# Mutating a nanobody against a bacterial DUF3224 protein

A tyrosine lies among methionines, leucines and isoleucines on the strands of the target, a bacterial DUF3224 domain-containing protein. A nanobody addresses this surface mainly through its CDR3 loop. All structures and outcomes here come from prediction and may not match real binding.

Target: MKNILWAAALFIGSEAMAAEFVAQGSFTVKMAPEAEAKGEGLTQGRIAVTKDFSGSLVGKGSGTMLSGITPEQGSAAYVLIERVEGTLDGRAGSFALAHLGLMDKGAPDLRVAIVPGSGTGDLAGIRGAMTLDVGGGRHDYILRYSLEAN

Starting nanobody: QVQLQESGGGLVQAGGSLKLSCTASGLTLSTYSAGWFRQIARKKREFVASINRSDGSTNYLDSVKGRFIISRDDAKNTLYLQMNSLKPEDTAVYYCAATPLSTFPWPFGELYYWGQGTQVTVSS

Predicted complex (target, then binder):
Amino acid sequence: MKNILWAAALFIGSEAMAAEFVAQGSFTVKMAPEAEAKGEGLTQGRIAVTKDFSGSLVGKGSGTMLSGITPEQGSAAYVLIERVEGTLDGRAGSFALAHLGLMDKGAPDLRVAIVPGSGTGDLAGIRGAMTLDVGGGRHDYILRYSLEAN
Amino acid sequence: QVQLQESGGGLVQAGGSLKLSCTASGLTLSTYSAGWFRQIARKKREFVASINRSDGSTNYLDSVKGRFIISRDDAKNTLYLQMNSLKPEDTAVYYCAATPLSTFPWPFGELYYWGQGTQVTVSS
């Protein structure tokens, strides 16, 4: 543990207590399309998404995806806000993830981050980001996170 | 429960043919955009062929155009990939995939239902 003394914490806060943890595993997904709007240059979708996580994170995710599909092959976007409830490395609680995915000419650019301040229970103060790997027909994740001290 | 099950893989000599099948349960495949990906050893999964749900249009990876033919039998809820003039570089695990979105390929694999894969090996 790297600590900043309480006197020094007046300027740095809780960041001195942060350690990076790595959690990994897989998930399954269910999709329920709710709406689609076709416009010039963009087809927008709204899809309810639920997930079951296993591995270091055991729990259920739920959220709403907004997709944007263009007439140009390999050009698309999505955003997703999802809440995950369960147990992460033995800590019970919840947190939220935010996704931004962009694809240009088939090249995806995906960012998945923990929504700051979204942690509850034993996950209060959680910060971090998730990498998704869907190779081999699986939905795999690596979550790199820290817990901000009180 | 949604399940996609591939079959028809195997060992074949270069120049030969194979026909892959993907039978769906728990969804009506004709209402999904569906297609095939493959994973060549030590490489990222690559798109091979698709049928879009919106207009039934097909799309193909350039290196397989004219050799591979995707089709669907709605009565059997089955997607097919006829692979002709096979080359050693076509050796891969082939995966069936389906998405409720109106496009395929979708660039973020999170919204695919995936099959478990079938091995295709093309010997010289």

Numbering is sequential along each chain, with no antibody scheme. Every mutation is in the nanobody, and each variant is built on and compared with the incumbent, the best design so far.

## Tyrosine 113 to phenylalanine

Should I prioritize this mutation when choosing binders to make?

Result: No, predicted binding falls. Tyr113 rests against target Met31 and hydrogen-bonds to its backbone. Phenylalanine lacks the hydroxyl, a plausible cause, but the variant has no reliable pose to inspect.

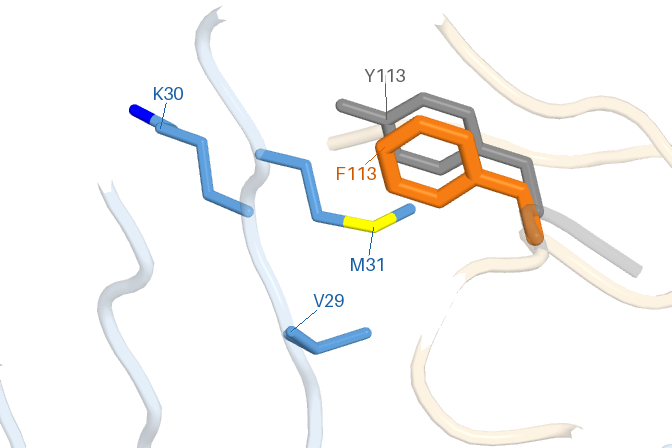
Tyrosine 113 (gray) to phenylalanine (orange), beside target Val29, Lys30 and Met31 (blue). Each close-up shows one of several predicted models, with close polar atoms joined by dashes; a bond that most other predictions lack is treated as absent in the text.

## Tyrosine 113 to valine

How does valine at this position look for binding?

Result: Poor; modelled binding deteriorates. Again the pose is uncertain. Valine has neither the hydroxyl nor the long ring, so it probably cannot reproduce tyrosine's hold on target Met31.

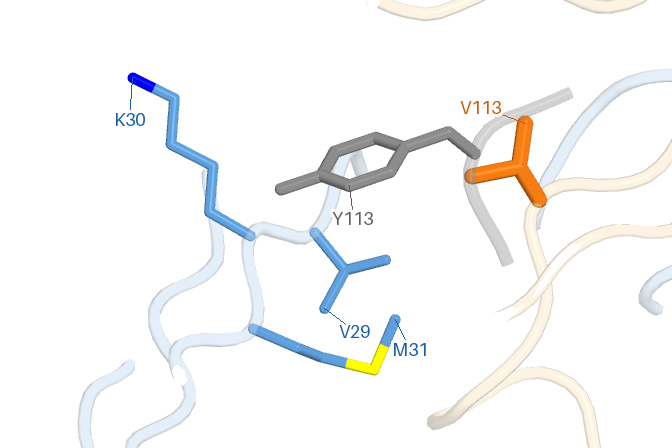
Tyrosine 113 to valine, beside target Val29, Lys30 and Met31.

## Proline 107 to serine

So if I introduce serine here, does binding go down?

Result: No, it is predicted to go up, and this variant becomes the incumbent. Pro107 lies against target Met103. Serine keeps that contact, reaches target Pro108 and hydrogen-bonds to the backbone of target Gly106. Nanobody Phe104 and Tyr112 also gain backbone hydrogen bonds, to target Gln73 and His139 respectively, suggesting that a less constrained CDR3 settles better.

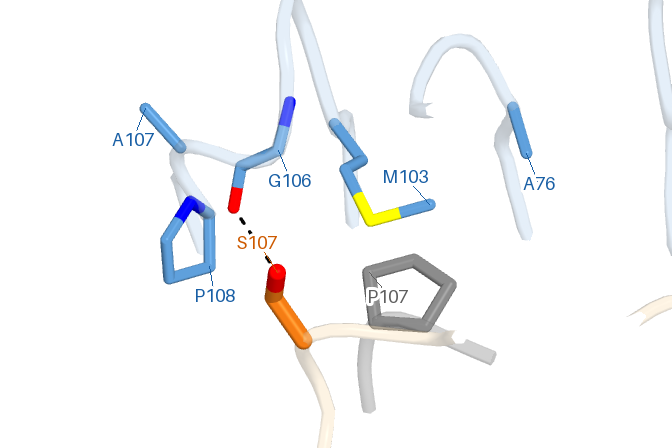
Proline 107 to serine, near target Met103, Gly106 and Pro108.

## Threonine 103 to phenylalanine, tyrosine 113 to lysine

Is this pair tolerated without loss of affinity?

Result: No, much of the predicted affinity is lost. Phe103 keeps threonine's contact with target Ile69 and adds Ser67. Lys113, however, gives up the packing on target Lys30 and Met31 and the hydrogen bond, merely grazing target Thr28. Losing tyrosine is the likelier cause, though neither mutation is isolated.

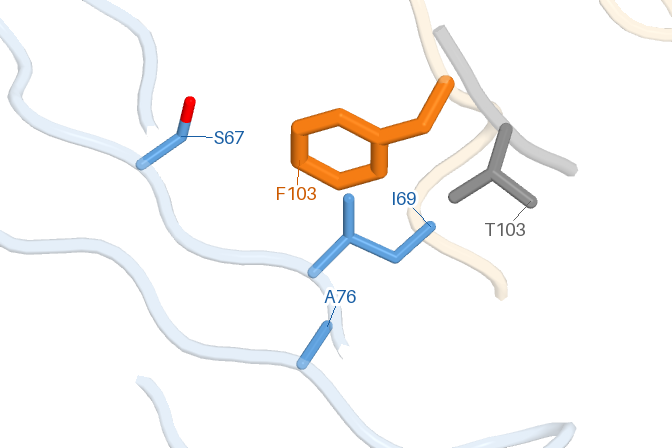
Threonine 103 to phenylalanine, near target Ser67, Ile69 and Ala76.

## Tyrosine 112 to histidine, tyrosine 113 to aspartate

Would these mutations disrupt binding to the target?

Result: Yes, severely, in the prediction, and no dependable pose emerges. Tyr112 bonds to target His139 through its backbone, which histidine could also do. Aspartate replaces the ring against target Met31 with a short, charged group, a plausible mismatch, but the blame cannot be divided.

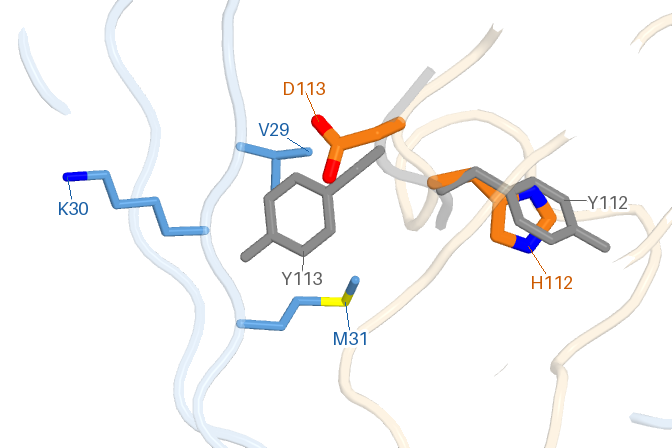
Tyrosine 112 to histidine and tyrosine 113 to aspartate, near target Val29, Lys30 and Met31.

## Tyrosine 113 to phenylalanine, with Ser107 present

Should I expect this mutation to leave the incumbent's binding intact, or change it?

Result: Expect a change for the worse. This time there is a pose: the ring lies along target Val29, Lys30 and Met31, but the hydrogen bond to the Met31 backbone is gone. Packing alone seems insufficient on this strand.

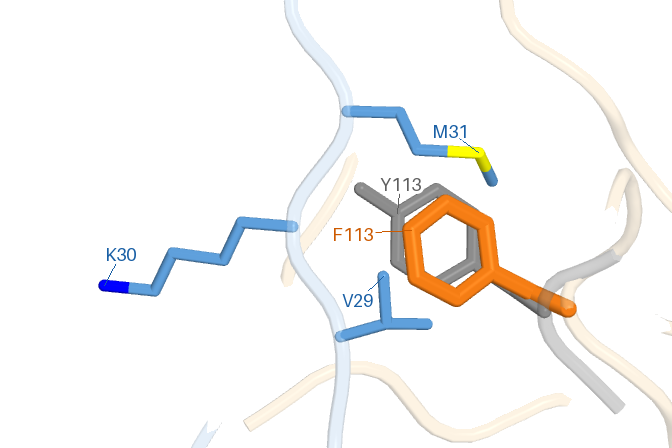
Tyrosine 113 to phenylalanine, alongside target Val29, Lys30 and Met31.

## Serine 102 to glycine, tyrosine 112 to valine

Should I prioritize this pair?

Result: Yes, predicted binding rises sharply, making this the incumbent. Position 102 hardly meets the target before or after, and Val112 retains the backbone bond to target His139. The pose shifts: nanobody Tyr32 now bonds to the backbone of target Met31 and touches Pro33, while nanobody Thr103 leaves target Ile69. Glycine's flexibility or valine's smaller size may allow this reseating, but neither can be credited alone.

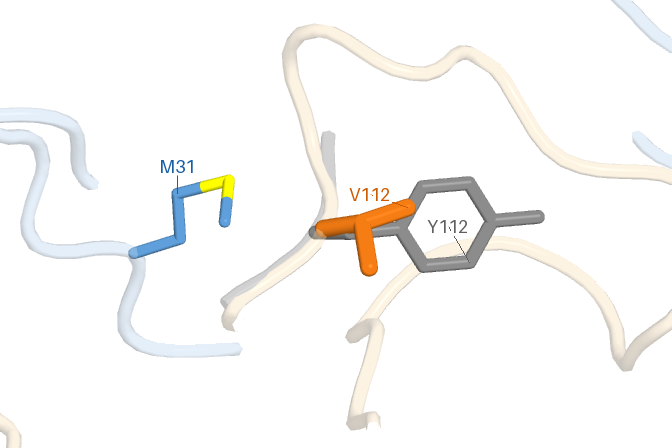
Tyrosine 112 to valine, near target Met31.

## Glutamate 110 to aspartate, leucine 111 to glutamine

How do these two look for binding?

Result: Very poor; computed binding drops steeply. Glu110 hydrogen-bonds to target Tyr78 and, through its backbone, to target His139. The shorter aspartate does neither and sits against target Met31. Leu111 nestles among target Met31, Met65 and Tyr78, whereas polar glutamine only skims the Met31 strand. Either loss could be responsible.

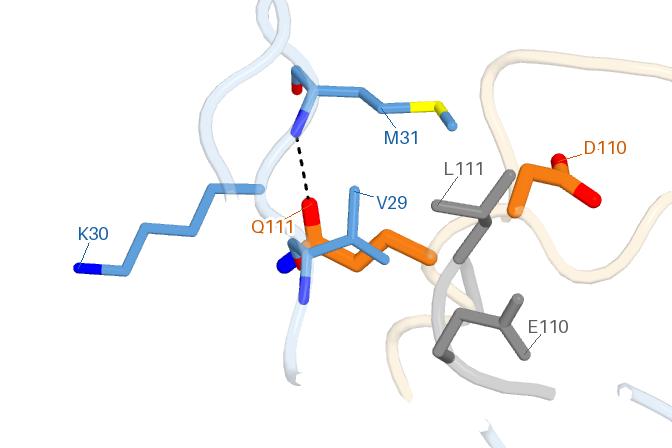
Glutamate 110 to aspartate and leucine 111 to glutamine, near target Val29, Lys30 and Met31, with the old binder laid onto the new pose.

## Leucine 111 to methionine

So if I introduce methionine here, does binding go down?

Result: Yes, it is predicted to drop. Methionine meets the same target residues, Met31, Met65 and Tyr78, so the contacts do not explain the loss. Leucine's compact, branched shape may simply fit better.

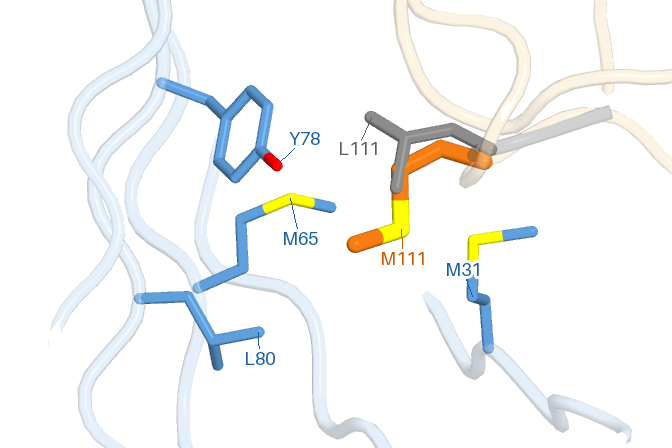
Leucine 111 to methionine, among target Met31, Met65, Tyr78 and Leu80.

## Phenylalanine 108 to leucine

Is this mutation tolerated without loss of affinity?

Result: No, modelled affinity falls heavily. Phe108 fills a hollow lined by target Ala76, Tyr78, Gly101, Leu102, Met103 and Pro108. Leucine stays there but loses Ala76 and Leu102. The hollow apparently needs a broad, flat ring as well as hydrophobicity.

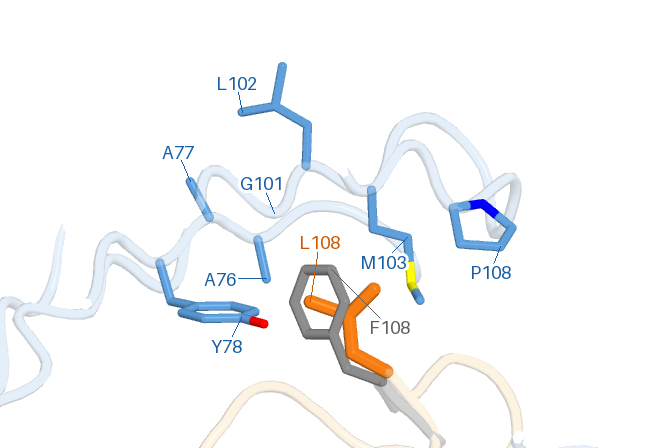
Phenylalanine 108 to leucine, among target Ala76, Tyr78, Gly101, Leu102, Met103 and Pro108.

## Phenylalanine 108 to glycine

Would this mutation disrupt binding?

Result: Yes, predicted binding is badly disrupted. With no side chain, position 108 leaves the hollow and just brushes target Val134. The pose moves, and nanobody Tyr32 loses its bond to target Met31, suggesting that the ring anchors the whole arrangement.

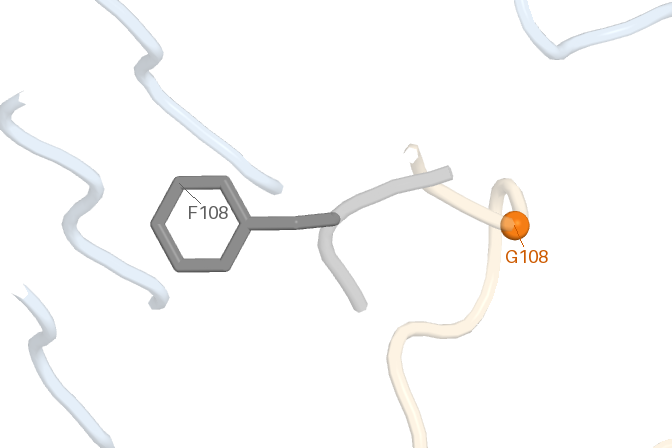
Phenylalanine 108 to glycine, with the old binder laid onto the new pose and no target residue close enough to draw.

## Valine 112 to proline

Should I expect proline to leave binding intact, or change it?

Result: Expect a large change for the worse, with no trustworthy pose. Tyrosine and valine both make the backbone bond to target His139. Proline lacks an amide hydrogen and restricts the backbone, so it probably breaks that pairing.

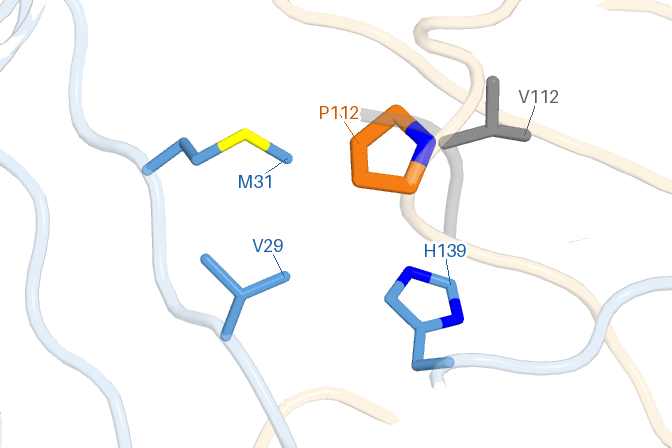
Valine 112 to proline, near target Val29, Met31 and His139, with the variant laid onto the earlier pose.

## Leucine 111 to tryptophan

Should I prioritize tryptophan here?

Result: No, computed binding falls a long way. The variant cannot be placed with confidence, but tryptophan is probably too bulky for the space leucine occupies between target Met31, Met65 and Tyr78.

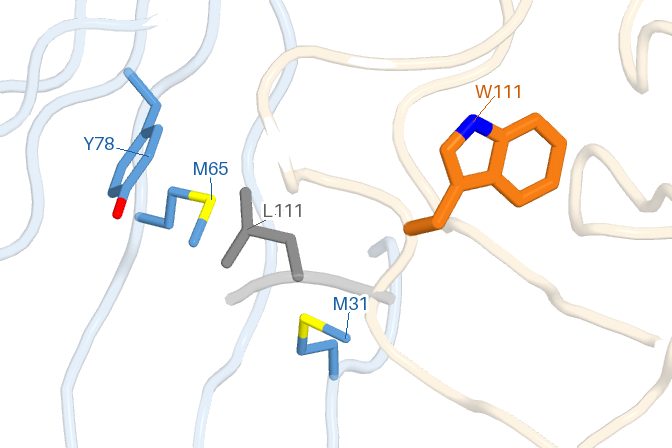
Leucine 111 to tryptophan, among target Met31, Met65 and Tyr78, with the variant laid onto the earlier pose.

## Serine 107 to proline

How does restoring proline look for binding?

Result: Very poor; predicted binding deteriorates greatly. In the incumbent, Ser107 scarcely reaches target Met103, while proline presses on both Met103 and Pro108. Yet the pose shifts, and nanobody Tyr32 loses target Met31 and Pro33. Serine's advantage therefore seems to lie in loop shape more than direct contact.

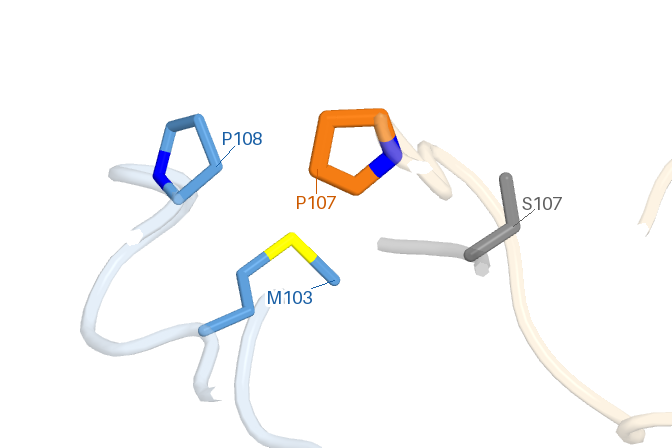
Serine 107 to proline, near target Met103 and Pro108, with the old binder laid onto the new pose.

## Tyrosine 32 to phenylalanine

So if I introduce phenylalanine in CDR1, does binding go down?

Result: No, modelled binding goes up, and this variant takes over as incumbent. The ring stays on target Pro33 but loses its hydrogen bond to the Met31 backbone, so the contacts do not explain the gain. Perhaps that bond fails to repay the cost of stripping water from the hydroxyl.

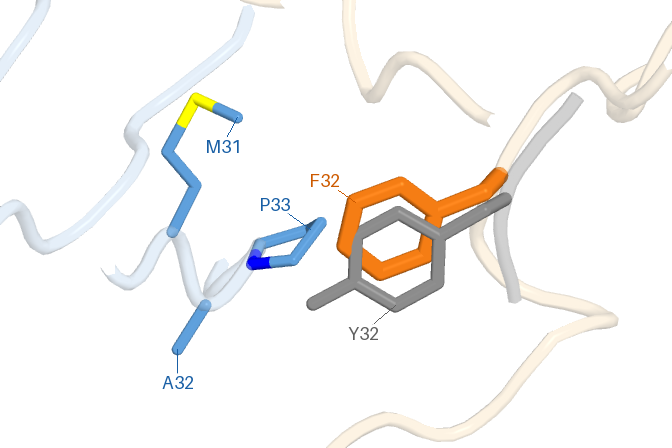
Tyrosine 32 to phenylalanine, beside target Met31, Ala32 and Pro33.

## Phenylalanine 108 to leucine, glycine 109 to tyrosine

Is this pair tolerated without loss of affinity?

Result: No, the predicted loss is large. Of the hollow's lining, Leu108 keeps only target Pro108. Tyr109 leans on target Val134, which glycine only grazes. Leucine alone was already very costly, and a neighboring ring does not appear to compensate.

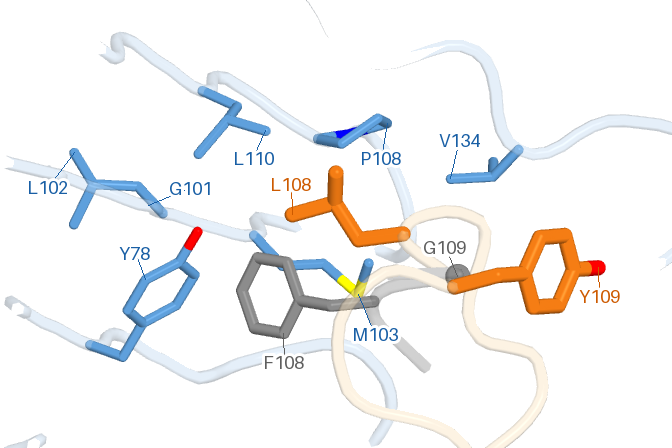
Phenylalanine 108 to leucine and glycine 109 to tyrosine, near target Tyr78, Met103, Pro108 and Val134.

## The best design

The last incumbent carries tyrosine 32 to phenylalanine, serine 102 to glycine, proline 107 to serine and tyrosine 112 to valine. It is predicted to bind far better than the start, with a confidently modelled interface.

Final nanobody: QVQLQESGGGLVQAGGSLKLSCTASGLTLSTFSAGWFRQIARKKREFVASINRSDGSTNYLDSVKGRFIISRDDAKNTLYLQMNSLKPEDTAVYYCAATPLGTFPWSFGELVYWGQGTQVTVSS

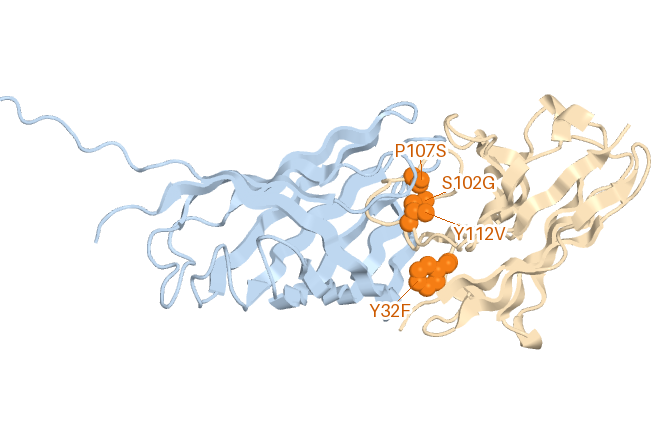
The final complex, target pale blue and nanobody pale orange, with side chains that differ from the start as orange spheres.

## What does this target want from a binder?

The predictions favor a CDR3 gathered around target Tyr78. Nanobody position 108 wants phenylalanine's ring in the hollow by target Met103, and position 111 wants a compact leucine against target Met31 and Met65. Position 113 wants tyrosine, whose hydroxyl can reach the backbone of the Met31 strand. Glu110 bonds to target Tyr78 and seems worth keeping, although it was only changed in a pair. Position 112 needs a backbone free to bond with target His139.

Around this core, the predictions favor serine at 107, Gly102 together with Val112, and phenylalanine at 32 against target Pro33. Nanobody Leu101, Trp106 and the salt bridge from Arg53 to target Glu36 also contribute contacts but remain untested.

The changes predicted to weaken binding, and so best avoided, are proline at 107 or 112, a smaller side chain at 108, a bulkier or more flexible one at 111, and loss of the tyrosine at 113.